Q: How can an antibody grip a surface that mixes charged side chains, exposed backbone and a few nonpolar patches? That is the problem at this site on a Streptococcus N-acetyltransferase.

The target: MSVVKIRSQEPSDGPALFQLYAQQGWDSFSQELLEQLLTASHWLMLEQEGQIIGSARYLTDGLRTVYLCELLVKAEYRRQGYGSQLMAELRRRYPGLRIDLISGADIFYDSLKMTRRGMGYRSKPEI

The starting Fv, numbered sequentially along each chain: VH: QVQLVQSGAEVKKPGSSVKVSCKSSGGKFSNFIFSWVRQAPGQGLDWMGGINVRNGIRAYAQKFQGRVTISADIFSNTAYMELNSLTSEDTAVYFCARADVFRDDGGMDVWGQGTTVTVSS VL: QSALTQPPAVSGTPGQRVTISCSGSDSKVEYLFINWYQQFPGTAPKLLIYSDDSRPSVVPDRFSGSKSGTSASLAISGLQSEDEAEYYCAATQNVFGPYVFGGGTQLTVL

Modelled complex:
């Protein structure tokens, strides 16, 4: 019925990304920060009929590693395979690179047959 | 004002080298991949290679590997392409073009005016 | 080295719709981003279509792109005399390249 497209970011995506991140409860991502990140990292936008219903933010050197920073799907669109489609698109763009992440959803990444490589660590930011 | 301005036309002898410059304005220089594309008279577009300004990593088309060197100078916002061991088959217009390094699907959206290189004996 | 095949020439009359095809030697076009470029004689190429079917805001909406299986197409509706130019498809997996261009298609407006 509705056509779904995965594309890179456009400058106008900021407000929709803010709504998506806010729905996840990630309040440390202000709209200003997200708009700055649109020009400072790589993005996938999952779009249905002109509306952004999911996103992925990633970093890469283009040679060895893609690091997946966040992967989000709007709550009402979850469990319909869209997270898997975002991951498949990342693999399609960088088939020879490994994809690393810190998981918040182990069952999902296990279902994609990704290998658990160890515990993730995060240092607290200093002000 | 977004533009790429290339160096002027060159006439070269076989066996020599040519180095073409491409000065970028508009946007942060390190946010782009700069590519070089050539077009022989009456022929199509031929991708030669490119450089990621952020990390200096270069990629080259197989047919030009070993003869072409692509570089960039962040202080002058200028990308360069040097082609060695010229033959008459290298007579062409050489274009530079750029793409946003963070948009994998965005294409080469800004192009230079082209630099004519003529190789004659 | 993936080859992209385009017809060498197409023609149409003002007001008609024309299409220009771009096909790969196998199914790899399905997995690549297809861009389309317009080039007038003596000038640099201009990006018309990126990401298979996306259009820069400055490009008229009578230009459209599509991709299906092993081929991609550029469609020009409402053909105008100023559309007479050379058209190239190009393919890549990501922004780092490599890029592969098709051979080009000369569009003549009769």

A: It has to replace the hydrogen bonds those polar groups make with water while fitting their shape. All structures and outcomes here come from computed predictions, not measured affinities.

Q: Heavy-chain F102, in CDR-H3, lies against target T39, A40, S41 and H42. What does F102R do?

A: It is predicted to impair binding severely. No reliable pose emerges, but a long, charged side chain may suit this patch poorly.

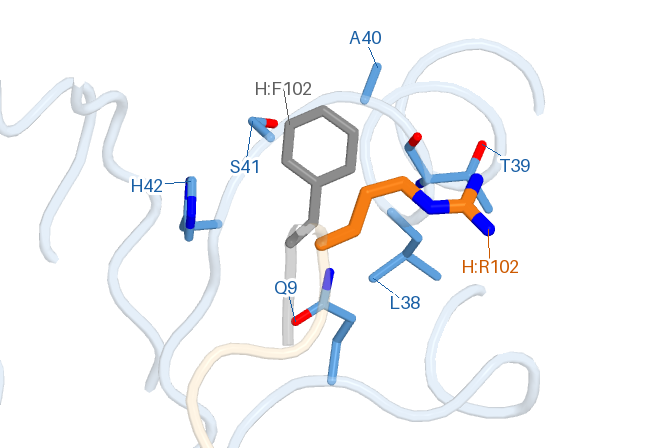
Heavy-chain F102R overlaid on the earlier pose near target T39 to H42, with the old side chain gray, the new orange and the target blue. These views use one predicted model apiece and draw its polar contacts as dashes; some don't hold up in repeat predictions, and the text doesn't count them.

Q: What about heavy-chain F102I with D105N? Heavy-chain D105 hydrogen-bonds to target S8 and forms a salt bridge with target R93.

A: This mutant is expected to be a much weaker binder, with no dependable placement. Losing the ring, the charge or both could be responsible.

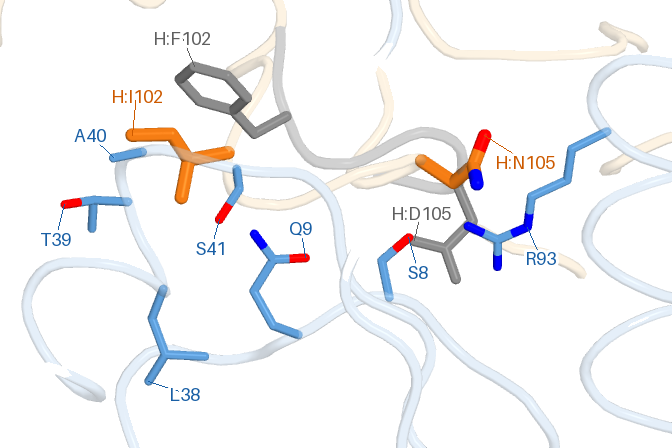
Heavy-chain F102I and D105N overlaid on the earlier pose near target S8, S41 and R93.

Q: Suppose heavy-chain F102T joins light-chain F96Y and G97K. In CDR-L3, F96 touches target T60, G62 and Y94, while G97 has no lasting contact.

A: Together they are predicted to impair binding greatly. With no trustworthy pose, no single replacement can be blamed.

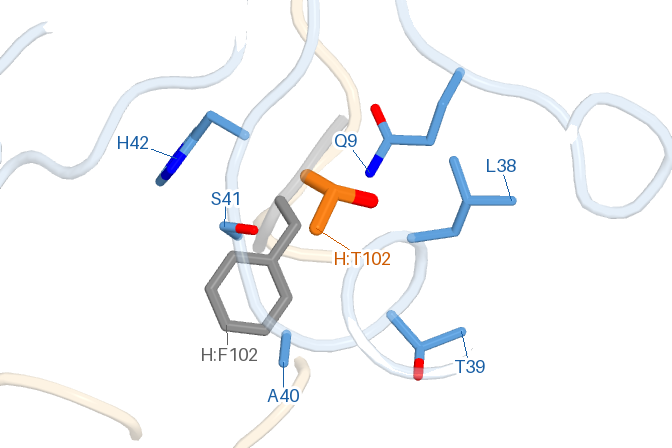
Heavy-chain F102T overlaid on the earlier pose near target Q9, S41 and H42.

Q: Light-chain S51, in CDR-L2, only grazes target K5. How does S51R fare?

A: A far weaker binder is expected. Its contacts are unresolved, though arginine might be repelled by target K5 and R7.

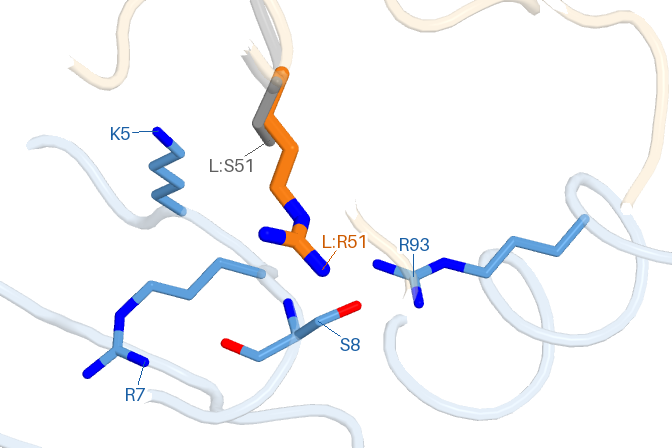
Light-chain S51R overlaid on the earlier pose near target K5, R7 and R93.

Q: And light-chain E30A with Y99P? E30, in CDR-L1, brushes target R92, and Y99, in CDR-L3, has no stable target contact.

A: The pair is predicted to impair binding sharply, so the start remains the working design. No credible pose results, and the old contacts explain little. Proline might distort the loop.

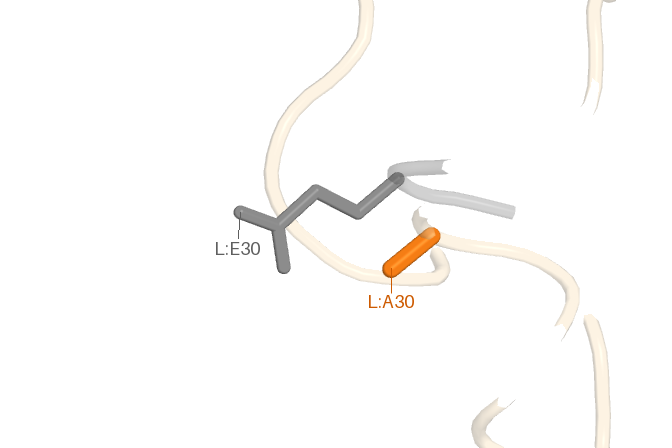
Light-chain E30A, with no target residue near enough to draw.

Q: What if heavy-chain F102T and light-chain F96Y, at the patches around target S41 and G62, come with light-chain Y99W?

A: That combination is predicted to improve binding and becomes the working design. Heavy-chain T102 hydrogen-bonds to target Q9 and the S41 backbone, and through its own backbone to H42. Light-chain Y96 rests on target D61, G62 and Y94, while light-chain W99 makes no lasting contact. Heavy-chain R54 gains a hydrogen bond to the target T39 backbone, although heavy-chain D104 loses its salt bridge with target R93.

The new bonds plausibly help, but the earlier mutant sharing two of these replacements fares badly, so their surroundings seem to matter.

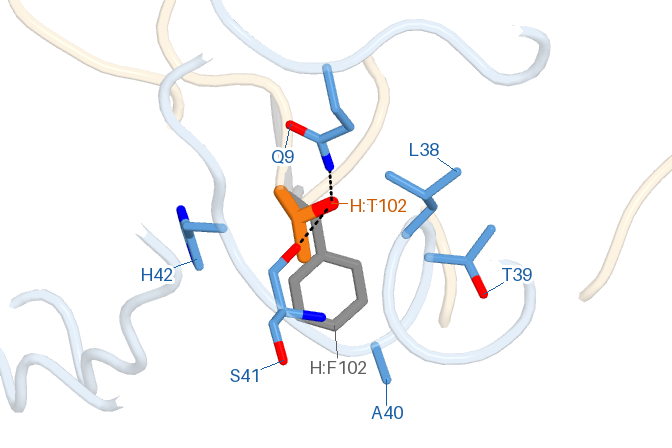
Heavy-chain F102T beside target Q9, S41 and H42.

Q: Heavy-chain D105 still holds target S8 and R93. What happens with D105S alone?

A: It is expected to give a much weaker binder, and no convincing pose appears. Serine is shorter and neutral, which suggests that the carboxylate matters here.

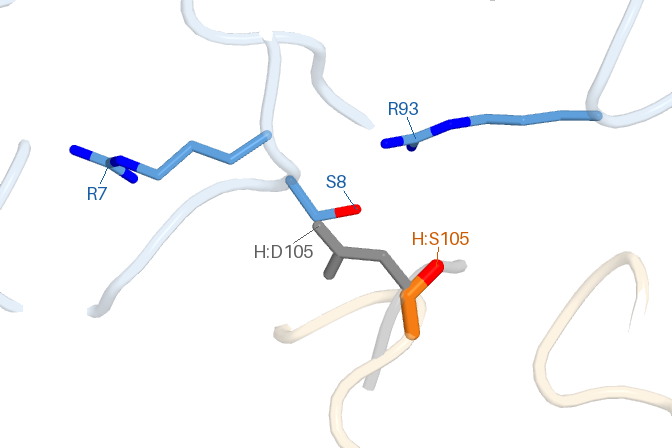
Heavy-chain D105S overlaid on the earlier pose near target R7, S8 and R93.

Q: Light-chain F33, in CDR-L1, leans on target R92 and R93, and light-chain Y96 on target D61, G62 and Y94. What of F33E with Y96M?

A: These are predicted to impair binding heavily, leaving the pose uncertain. Glutamate looks complementary to arginine, but flat rings may supply packing that neither replacement reproduces.

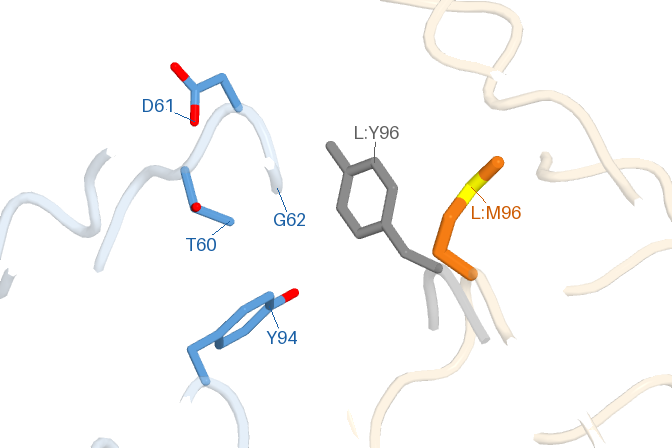
Light-chain Y96M overlaid on the earlier pose near target D61, G62 and Y94.

Q: Heavy-chain R54, in CDR-H2, hydrogen-bonds to the target T39 backbone. What does R54L change?

A: A weaker binder is expected, though the setback is smaller. Leucine makes no steady contact, and heavy-chain T102 loses its bond to the target S41 backbone. Arginine may therefore help seat the neighboring loop too.

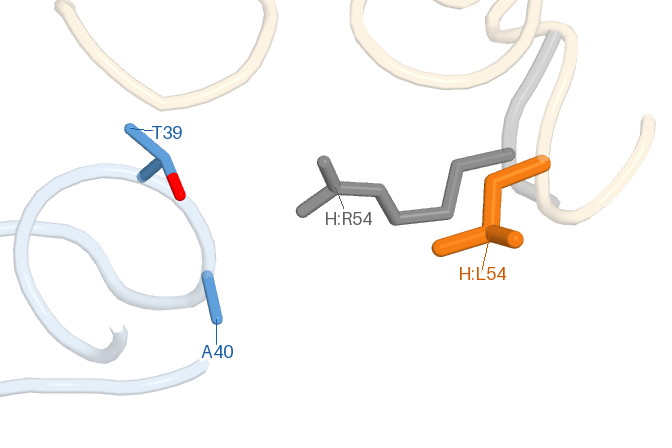
Heavy-chain R54L beside target T39 and A40.

Q: Light-chain Y31, in CDR-L1, meets target R92 through packing and a hydrogen bond from its own backbone. How about Y31N?

A: This is predicted to improve binding and is carried forward. The backbone bond survives, while the packing drops out of this model. The contacts don't explain the gain, but the ring appears dispensable.

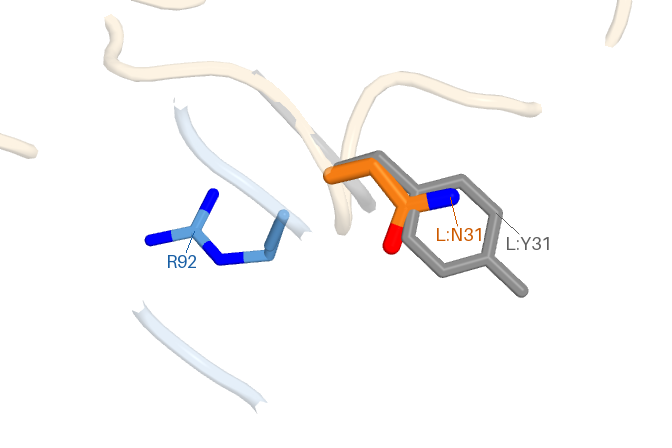
Light-chain Y31N beside target R92.

Q: Consider heavy-chain T102F with light-chain N94G. The threonine bonds to target Q9, S41 and H42. The asparagine, in CDR-L3, bonds to the target R93 backbone and touches target Y94.

A: The mutant is expected to be a far weaker binder and cannot be placed reliably. Both replacements remove hydrogen-bonding side chains, and glycine may loosen its loop. Phenylalanine fits in the starting design, so its return need not be the main cause.

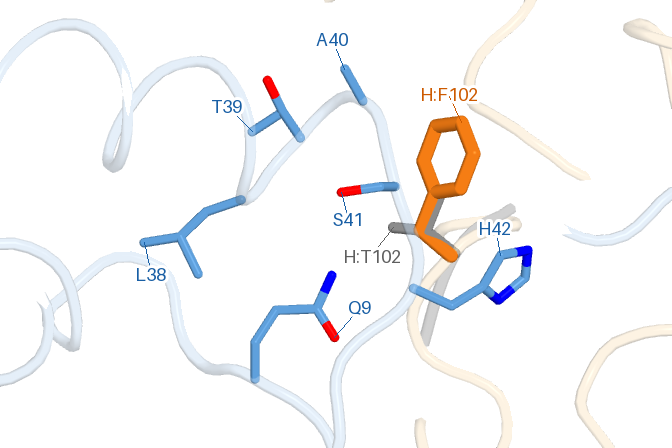
Heavy-chain T102F with target Q9, S41 and H42.

Q: Neither heavy-chain A99, in CDR-H3, nor light-chain G97 steadily touches the target. What do A99M and G97K do together?

A: They are predicted to improve binding, and both enter the working design. Neither gains a lasting contact, but light-chain Q93 and Y96 now hydrogen-bond to the target backbone at R92 and T60, respectively. An indirect adjustment of the loops is plausible, though neither replacement can be credited alone.

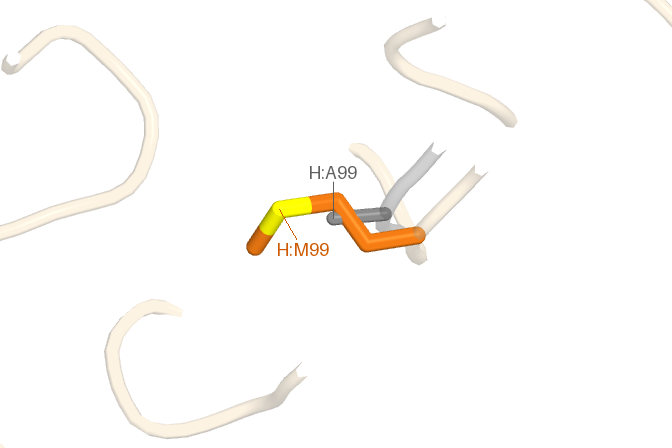
Heavy-chain A99M, with no target residue near enough to draw.

Q: What about light-chain N31W with F33Q? In the working design, N31 both bonds to and lies against target R92, and F33 covers target R92 and R93.

A: A much weaker binder is expected. Light-chain W31 keeps both contacts, but Q33 only skims target E89, R92 and R93. Heavy-chain D104 loses a hydrogen bond to target H42, while light-chain Y50 gains packing against target E10. Losing the phenylalanine ring is a likely cause, although tryptophan's bulk could contribute.

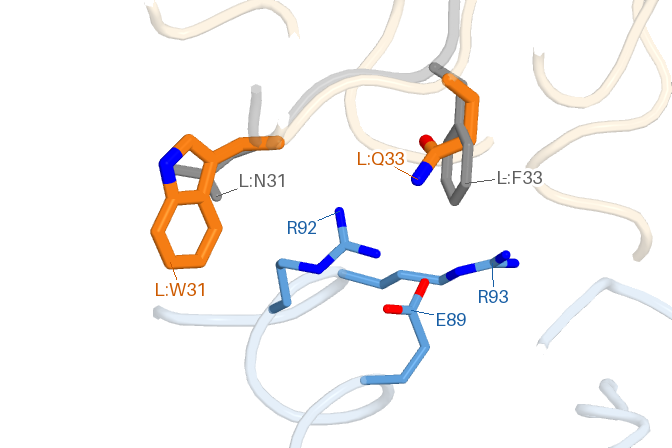
Light-chain N31W and F33Q beside target E89, R92 and R93.

Q: And heavy-chain D104S with D105G? D104 hydrogen-bonds to target S8, H42, Y58 and Y94, while D105 engages target S8 and R93.

A: Removing both carboxylates is predicted to impair binding drastically. No reliable pose remains, probably because so much of the polar network runs through them.

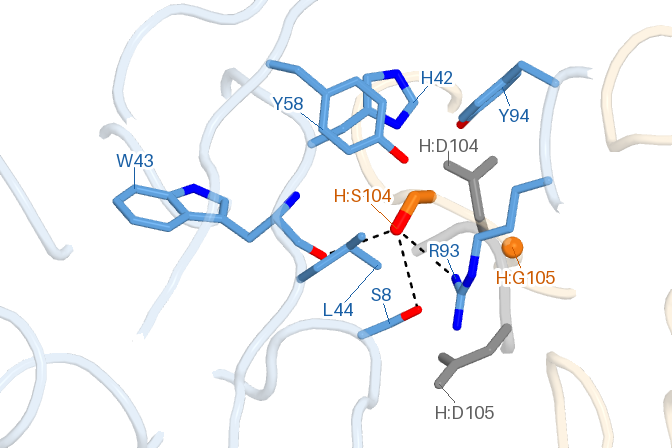
Heavy-chain D104S and D105G with target S8, H42, Y58, R93 and Y94.

Q: Which design comes out best overall?

A: The one carrying heavy-chain A99M and F102T with light-chain Y31N, F96Y, G97K and Y99W. It is expected to be a much stronger binder than the start, and its interface is modelled with confidence.

Its sequence: VH: QVQLVQSGAEVKKPGSSVKVSCKSSGGKFSNFIFSWVRQAPGQGLDWMGGINVRNGIRAYAQKFQGRVTISADIFSNTAYMELNSLTSEDTAVYFCARMDVTRDDGGMDVWGQGTTVTVSS VL: QSALTQPPAVSGTPGQRVTISCSGSDSKVENLFINWYQQFPGTAPKLLIYSDDSRPSVVPDRFSGSKSGTSASLAISGLQSEDEAEYYCAATQNVYKPWVFGGGTQLTVL

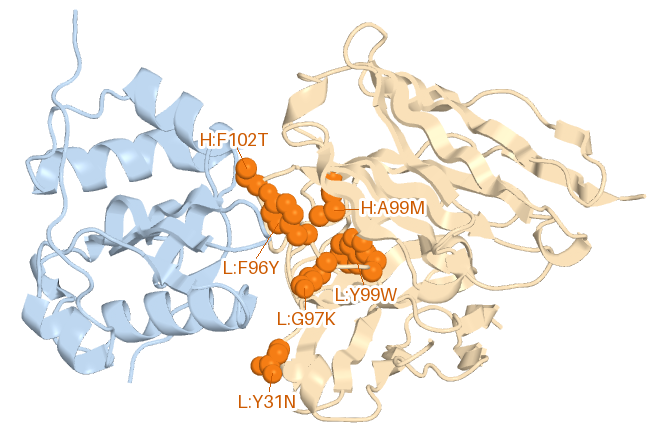
The whole final complex, with the target pale blue, the binder pale orange and side chains that differ from the start as orange spheres.

Q: What does this target want from a binder?

A: The predictions favor a polar CDR-H3. Heavy-chain D104 and D105 supply carboxylates for target H42, Y58, Y94, S8 and R93, and heavy-chain R103 pairs with target E10. Given suitable light-chain partners, a small hydroxyl side chain at heavy-chain 102 serves target Q9 and S41, with heavy-chain R54 donating hydrogen bonds to the target backbone nearby.

On the light chain, they favor rings at 33, against target R92 and R93, and at 96, against target G62 and Y94, plus an amide at 94 for the target R93 backbone. Those preferences rest on combined replacements. Light-chain 31 bonds through its backbone and needs no ring.

They disfavor stripping the CDR-H3 carboxylates, putting leucine at heavy-chain 54, or placing arginine at heavy-chain 102 or light-chain 51.